Designing a minibinder against a DUF493 domain-containing protein

The target is a DUF493 domain-containing protein from Deltaproteobacteria, and the sequence used may be a single domain of it.

Target sequence: MYNINGVIVANEKIRHLRYEPLRRRLNEIPYWPHRYLHKVIGKSGELFEKSIADLEVKFPNMKRTQFGKSRNGTYISITFELQADHVDEIISLWLASEEIEDCVKIL

The site spans strands bearing target L37, K39, I41, Y75, V104, K105 and L107, a loop with S70, R71 and N72, and a helical flank with Y19, P21, L22, R25 and W94. The starting binder has 69 residues and meets this surface mainly through its third and fourth helices.

Starting binder: SEEEELERRMKKYSPEVLEIIKELLKKEYSEEDVFDIMELVVDAFELNKKEGSIGGLAAAIQTEEEAAQ

In silico complex, binder last:
Amino acid sequence: MYNINGVIVANEKIRHLRYEPLRRRLNEIPYWPHRYLHKVIGKSGELFEKSIADLEVKFPNMKRTQFGKSRNGTYISITFELQADHVDEIISLWLASEEIEDCVKIL
Amino acid sequence: SEEEELERRMKKYSPEVLEIIKELLKKEYSEEDVFDIMELVVDAFELNKKEGSIGGLAAAIQTEEEAAQ
């Protein structure tokens, strides 16, 4: 949903500011490209799986390198590997990961 | 005794992992679910250490920022 100029724009700005400390710290890295592992832990199910598939469409250079399942089977983890050319790719991935349904934690 | 068991389980985790446990408990995950999730979290931290990935740095920074909110 889009609200004109006030509310929606302010919410998007707040989302982008959320990762500015991360961006600042990653900007200290002197060499690029860099191998980046992005780990997503979520509740096993169709909503989570669909959200992950959507994420992979947005980041076609990202590949799954590991899968984990908790002892009770309720939670899964998926590890992605990305050869990141810029800090912005990592930030974009964190922003897009906010859309993952049933996500528990990103590491 | 339940307090002793919880303290024993918490004692083995690093400060970074403990912050995630606290976060999940604040979000009203049950203790059973928290420790089930934490199996995956510990594996993730061990993988970052083994691979030398900047993903571990990114996760630590973001966890610290969320705790400061």

All structures and binding effects here are predictions from computer-built interfaces, not measurements. Each step mutates the baseline, the best binder so far, and is judged against it.

Step 1. Problem: What does E23Y+E39Y do to the starting binder? Solution: The pair is predicted to be strongly deleterious. In the baseline, binder E23 in helix 2 forms a salt bridge with target K105, and E39 in helix 3 forms one with target R71. Uncharged tyrosines cannot make these bridges, but the variant has no reliable modelled pose, so the cause remains uncertain. The baseline stays.

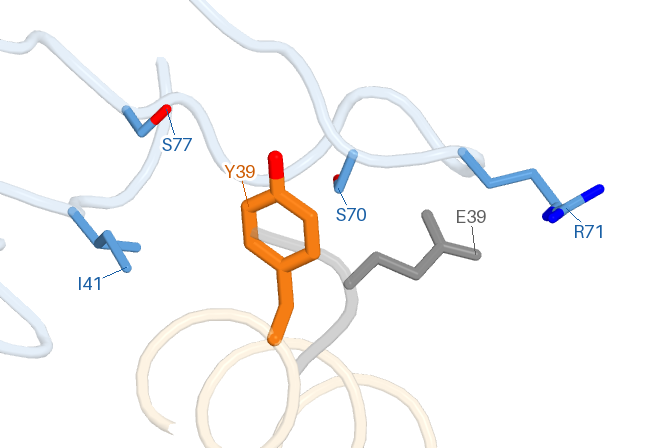
E39Y, with the variant laid onto the earlier pose, shows the old side chain in gray, the new in orange, and target I41, S70, R71 and S77 in blue. The close-ups each come from a single predicted structure, whose polar contacts are dashed; the discussion ignores those that don't recur across predictions.

Step 2. Problem: How does E39Y+Q62D compare? Solution: It is predicted to be neutral and is not kept. Binder Y39 lies against target R71 in place of the salt bridge. In helix 4, the shorter D62 gives up glutamine's contacts with target Y19 and W94 and only grazes K105. Since E39Y is tolerated here, step 1 probably reflects E23Y or the combination.

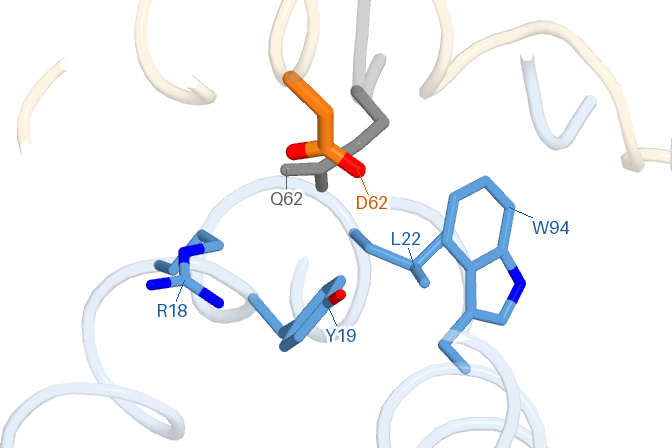
Q62D is shown with target R18, Y19, L22 and W94.

Step 3. Problem: What follows from Y29M+A59F? Solution: The change is computed to be unfavorable, so the baseline stands. In a binder loop, M29 keeps tyrosine's contact with target V104 and adds Y75. In helix 4, A59 sits against target L107, whereas F59 only brushes R25, and the pose shifts. The ring may be too large for alanine's place, though neither mutation is tested alone.

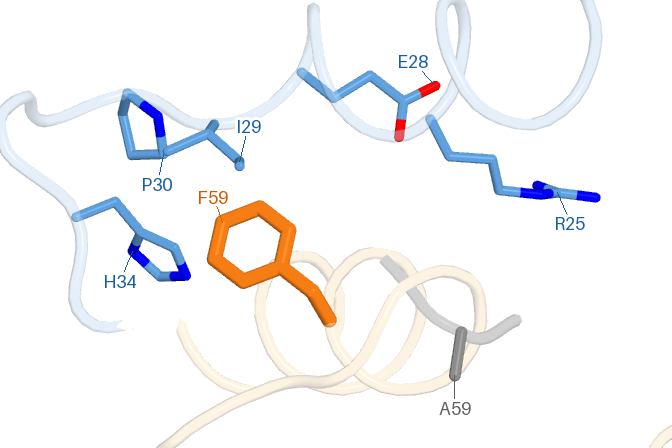
A59F appears with target R25, E28, I29, P30 and H34, the old binder laid onto the new pose.

Step 4. Problem: What is the effect of L47F+Q62M? Solution: The predicted effect is neutral, and neither mutation is retained. Binder F47, in helix 3, still touches target L37 and T79 but trades K39 for Q66. Binder M62 keeps target Y19 and W94 and adds L22. Methionine suits these greasy neighbors, yet the extra contact brings no net gain.

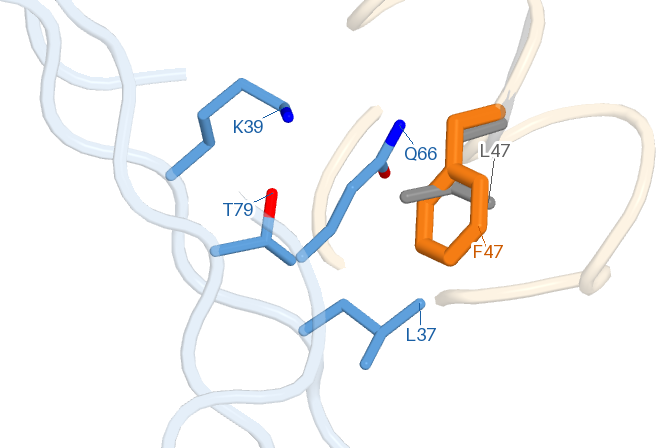
L47F is drawn beside target L37, K39, Q66 and T79.

Step 5. Problem: How does Y29L+A59M fare? Solution: It is predicted to be deleterious and is dropped. Binder L29 loses target V104 and scarcely reaches Y75, while M59 loses target L107 and finds no lasting partner. Binder E66 also loses its bridge to target K105. With step 3, this suggests that tyrosine at 29, a small residue at 59, or both help seat the binder.

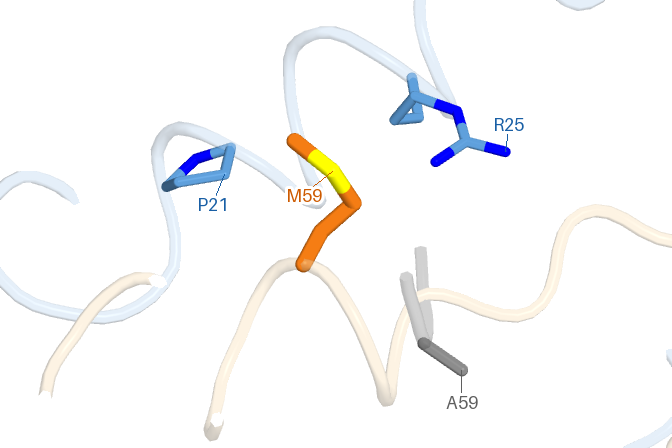
A59M is shown near target P21 and R25, with the old binder laid onto the new pose.

Step 6. Problem: What does L47D+E65V bring? Solution: The pair is predicted to be beneficial and becomes the baseline. Binder L47 rests on target L37, K39 and T79, whereas D47 forms a salt bridge with K39, which binder N48 now also leans on. In helix 4, V65 takes over glutamate's contact with target P21. A polar partner for lysine and a nonpolar one for proline both make chemical sense, but their contributions cannot be separated.

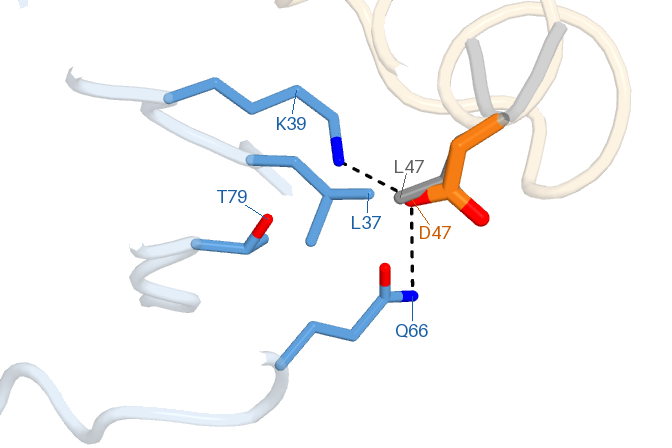
L47D is drawn with target L37, K39, Q66 and T79.

Step 7. Problem: What happens with L24Y+L57E? Solution: This is computed to be favorable, and both mutations are carried forward. Binder L24 in helix 2 and L57 in helix 4 only graze target V104 and L26, respectively, and neither replacement makes a persistent contact, so direct contacts do not explain the gain. Elsewhere, binder E2 and F35 engage target R71, and binder I21 replaces I20 against target K105. Binder E23 loses its bridge to that lysine, so the bridge appears dispensable.

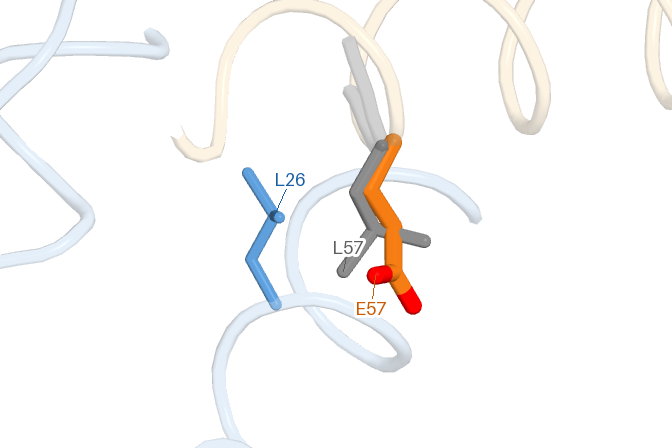
L57E is shown beside target L26.

Step 8. Problem: How does Y13V+N48Y change the picture? Solution: It is predicted to be beneficial, giving a new baseline. Binder position 13, in helix 1, has no stable target contact before or after. In helix 3, N48 touches only target K39, while Y48 lies against L37, K39 and L107 and hydrogen-bonds to the backbones of both leucines. A ring that covers nonpolar surface and ends in a hydroxyl is the likelier source of the gain, although Y13V could act indirectly.

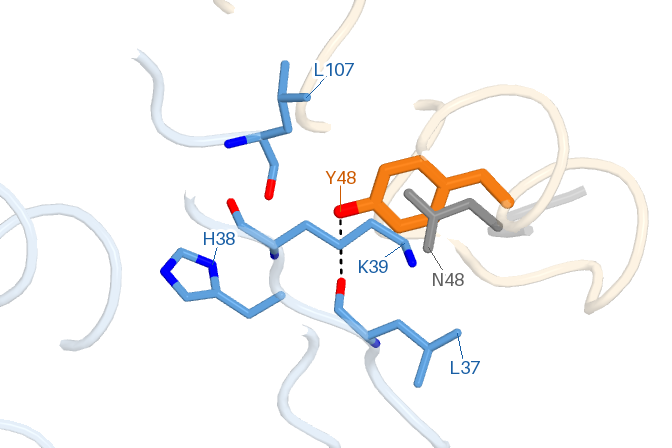
N48Y appears with target L37, H38, K39 and L107.

Step 9. Problem: What comes of S53D+E66D? Solution: The prediction is neutral, leaving the baseline unchanged. In the binder loop before helix 4, D53 preserves serine's hydrogen bond to the target L37 backbone and adds contact with Y36. In helix 4, binder D66 bridges to target R18 instead of K105. One charge pair replaces another, which may explain the even result.

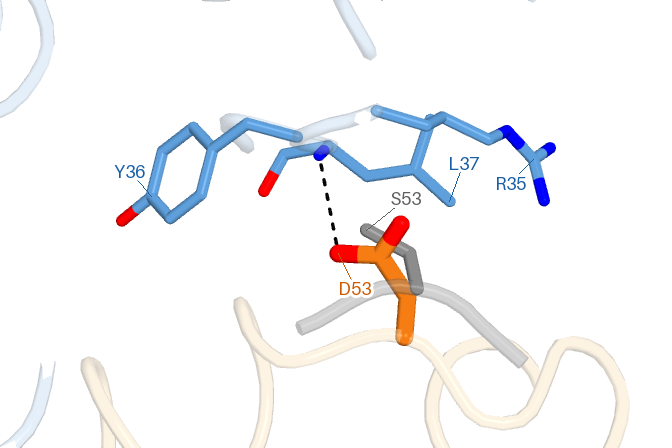
S53D is shown with target R35, Y36 and L37.

Step 10. Problem: How does the binder respond to S53Y+I54W? Solution: These mutations are predicted to be neutral and are set aside. Binder Y53 exchanges the backbone bond with target L37 for a hydrogen bond to R25. In helix 4, I54 nestles against target I29, W32, H34 and Y36; W54 loses W32 but reaches R25, L26 and E28. This region seems to accept bulk without rewarding it.

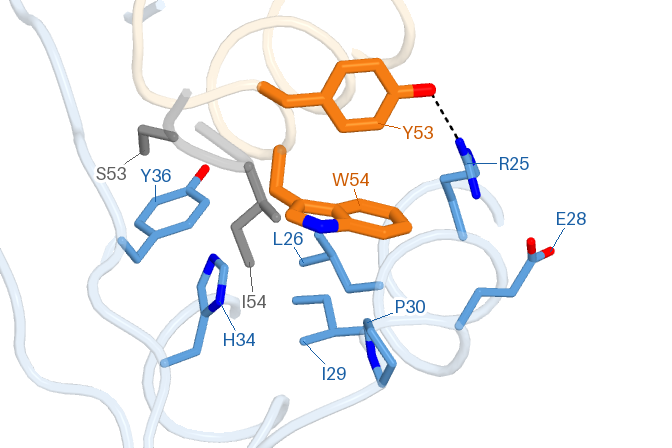
I54W and S53Y are drawn with target R25, L26, E28, I29, P30, H34 and Y36.

Step 11. Problem: What does I37S+Y48P do? Solution: It is computed to be highly unfavorable and is discarded. In helix 3, binder I37 contacts target Y75 and V104, but S37 keeps only Y75. Binder P48 loses tyrosine's whole network with target L37, K39 and L107. Proline also lacks the amide hydrogen a helix needs, so distortion may compound the lost packing.

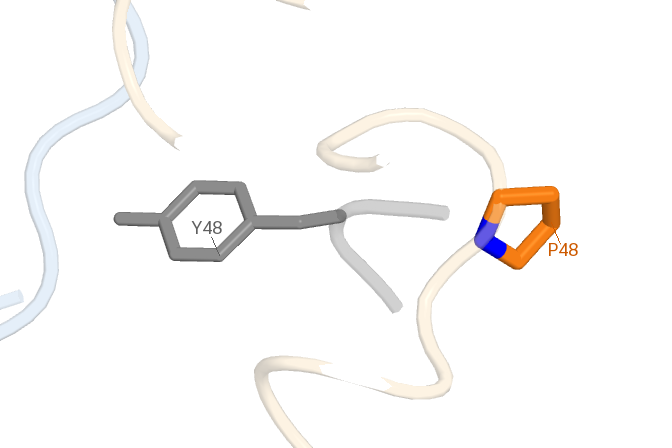
Y48P is shown with the old binder laid onto the new pose and no target residue near enough to draw.

Step 12. Problem: What is the result of L40N+V41Y? Solution: The pair is predicted to be deleterious, and the baseline remains. Binder L40, midway along helix 3, covers target I41, K69, S70, Y75, I76 and S77. N40 retains only I41 and adds a hydrogen bond to the Y75 backbone. Binder Y41 keeps valine's contact with target I41 but swaps L107 for I106. Lost nonpolar coverage is a plausible cause, as is crowding by the tyrosine.

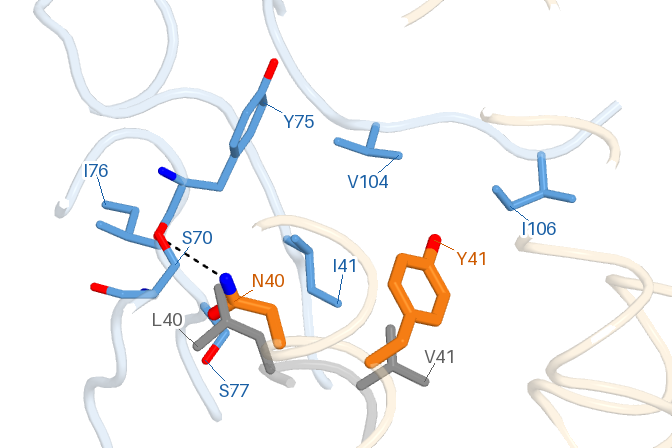
L40N and V41Y appear with target I41, S70, Y75, I76, S77, V104 and I106.

Step 13. Problem: How does I37V+L40F compare at this part of helix 3? Solution: It is predicted to be neutral and is not adopted. Binder V37 holds target Y75 and V104 and adds I41, while F40 keeps all of leucine's partners and adds target G68. Set beside steps 11 and 12, this suggests that hydrophobic character matters more here than exact shape.

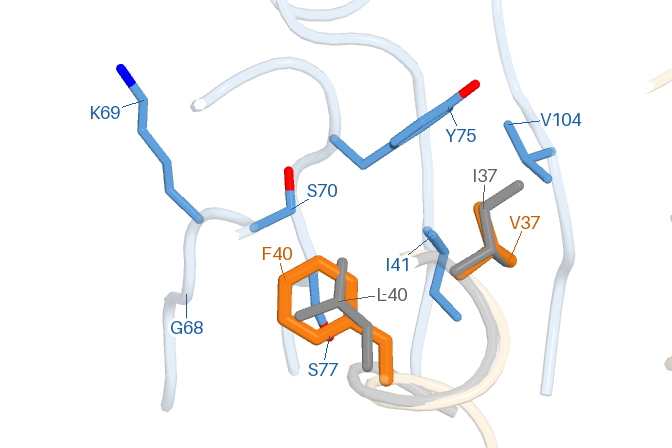
L40F and I37V are shown with target I41, G68, K69, S70, Y75, S77 and V104.

Step 14. Problem: What follows from D36L+D47S? Solution: The computed effect is neutral, so both aspartates stay. In helix 3, binder D36 bridges to target R71 and hydrogen-bonds to N72; L36 simply lies against that loop, while binder E39 picks up a bridge to R71. Binder S47 replaces the salt bridge to target K39 with a hydrogen bond. Neither charge appears essential when other polar contacts stand in.

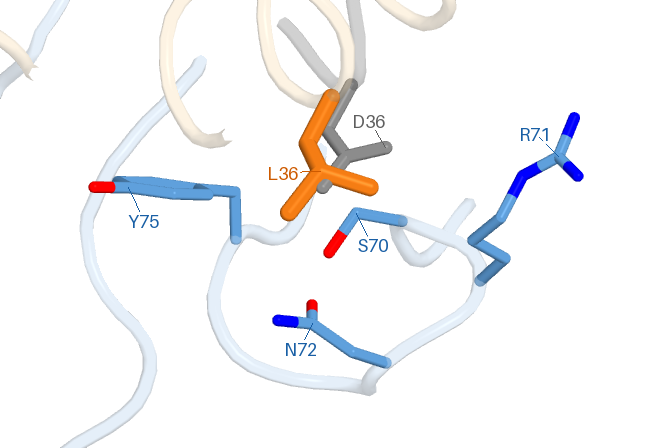
D36L is drawn with target S70, R71, N72 and Y75.

Step 15. Problem: How does L25V+V65R fare? Solution: It is predicted to be neutral, and the baseline holds. In helix 2, binder V25 loses leucine's faint contact with target V104. Binder R65 keeps target P21, lies along R18 and hydrogen-bonds to the backbones of L17 and R18. These additions yield no net benefit, perhaps because exposed hydrogen bonds compete with water.

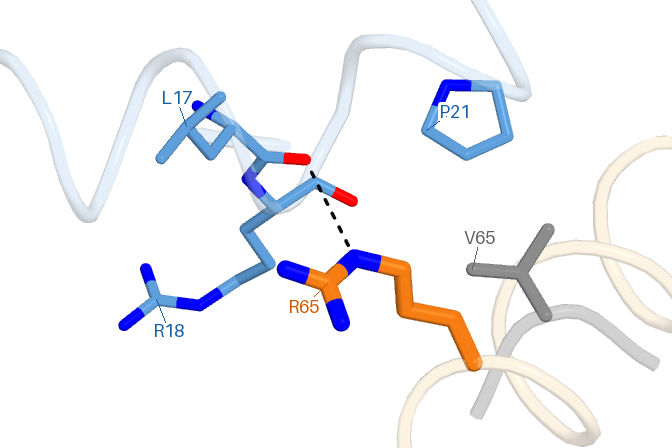
V65R is shown beside target L17, R18 and P21.

Step 16. Problem: What is the effect of I37K+Y48W? Solution: It is predicted to be strongly deleterious and is rejected. Binder K37 still touches target Y75 and V104 and adds a hydrogen bond to Y75. W48 retains tyrosine's packing and its bond to the target L37 backbone, but not the bond to L107. Binder Y29 and F45 lose target V104 and L107, respectively. These changes look modest for so large a drop; a charge in the nonpolar patch may be costly, but neither mutation is isolated.

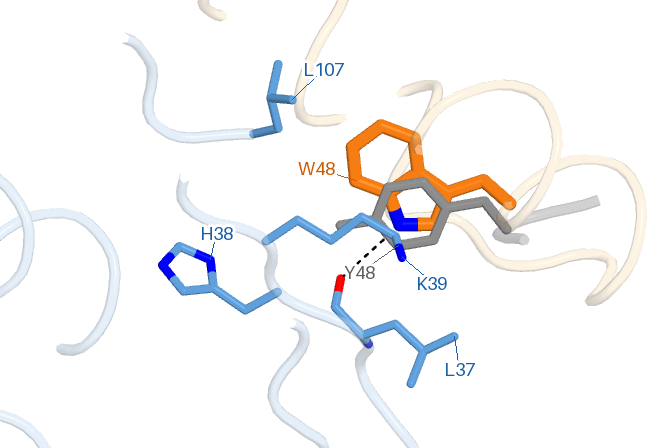
Y48W appears with target L37, H38, K39 and L107.

Step 17. Problem: What does A58Y+Q62N do in helix 4? Solution: The pair is computed to be unfavorable and is not kept. Binder A58 touches target Y36, whereas Y58 reaches Y19, L22 and W94 and bonds to the R18 backbone. Binder N62 leaves target Y19 and W94, and binder S53 and I54 also lose contacts. Because shortening position 62 is tolerated in step 2, the bulky tyrosine is the likelier cause.

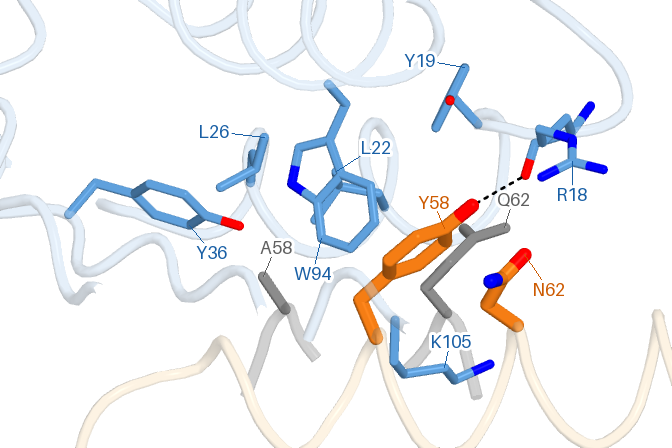
A58Y and Q62N are drawn with target R18, Y19, L22, L26, Y36, W94 and K105.

Step 18. Problem: What comes of E32I+D47E? Solution: This is predicted to be neutral, so the baseline is unchanged. Binder position 32, in helix 3, stays peripheral, grazing target N72 instead of R71. Binder E47 keeps the salt bridge to target K39 and moves its hydrogen bond from Q66 to T79. Either acid seems able to reach the lysine.

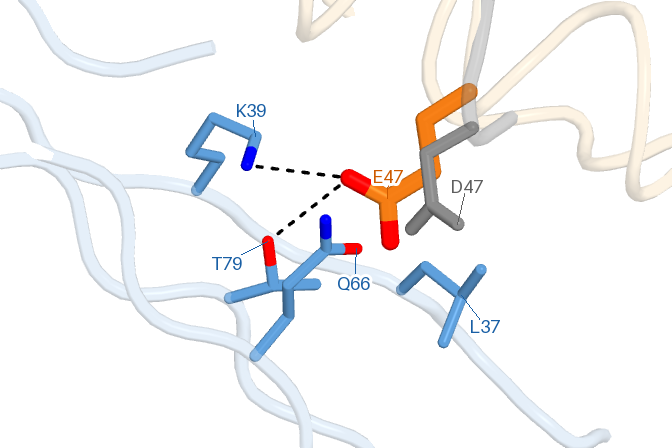
D47E is shown with target L37, K39, Q66 and T79.

The best design overall comes from step 8 and carries Y13V+L24Y+L47D+N48Y+L57E+E65V. Its modelled interface is confident, and it is predicted to be far more favorable than the starting binder.

Final binder: SEEEELERRMKKVSPEVLEIIKEYLKKEYSEEDVFDIMELVVDAFEDYKKEGSIGGEAAAIQTEVEAAQ

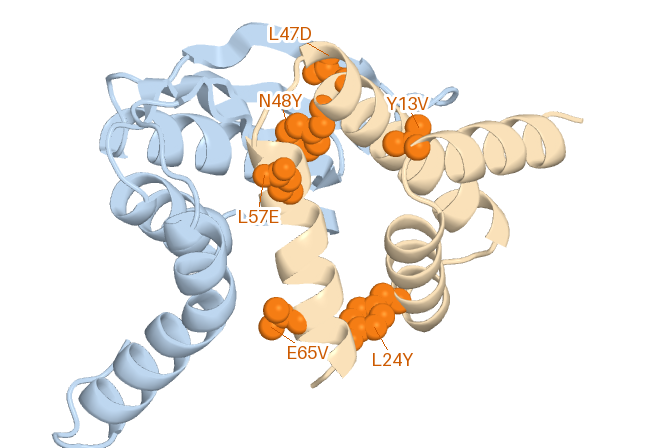
The final complex shows the target in pale blue, the binder in pale orange, and side chains that differ from the start as orange spheres.

The predictions favor a helix laid across the target's strands, with hydrophobic side chains at binder 37, 40 and 41 covering target I41, Y75, V104 and L107. Isoleucine or valine suits 37, and leucine or phenylalanine suits 40. Tyrosine is preferred at binder 48, where it combines packing with backbone hydrogen bonds to target L37 and L107. Binder 47 does well with an acid or serine facing target K39.

Around this core, the predictions favor keeping binder Y29 against target V104, a hydrophobic residue at 54 near target I29 and Y36, and alanines at 58 and 59. Binder 36, 53, 62, 65 and 66 accept varied chemistry, and extra contacts at the edges need not improve predicted binding.

The predictions argue against polar or charged residues at binder 37 and 40, proline or tryptophan at 48, bulk at 41, 58 or 59, and tyrosines at both 23 and 39. Since all mutations come in pairs, each preference for a single position remains an inference.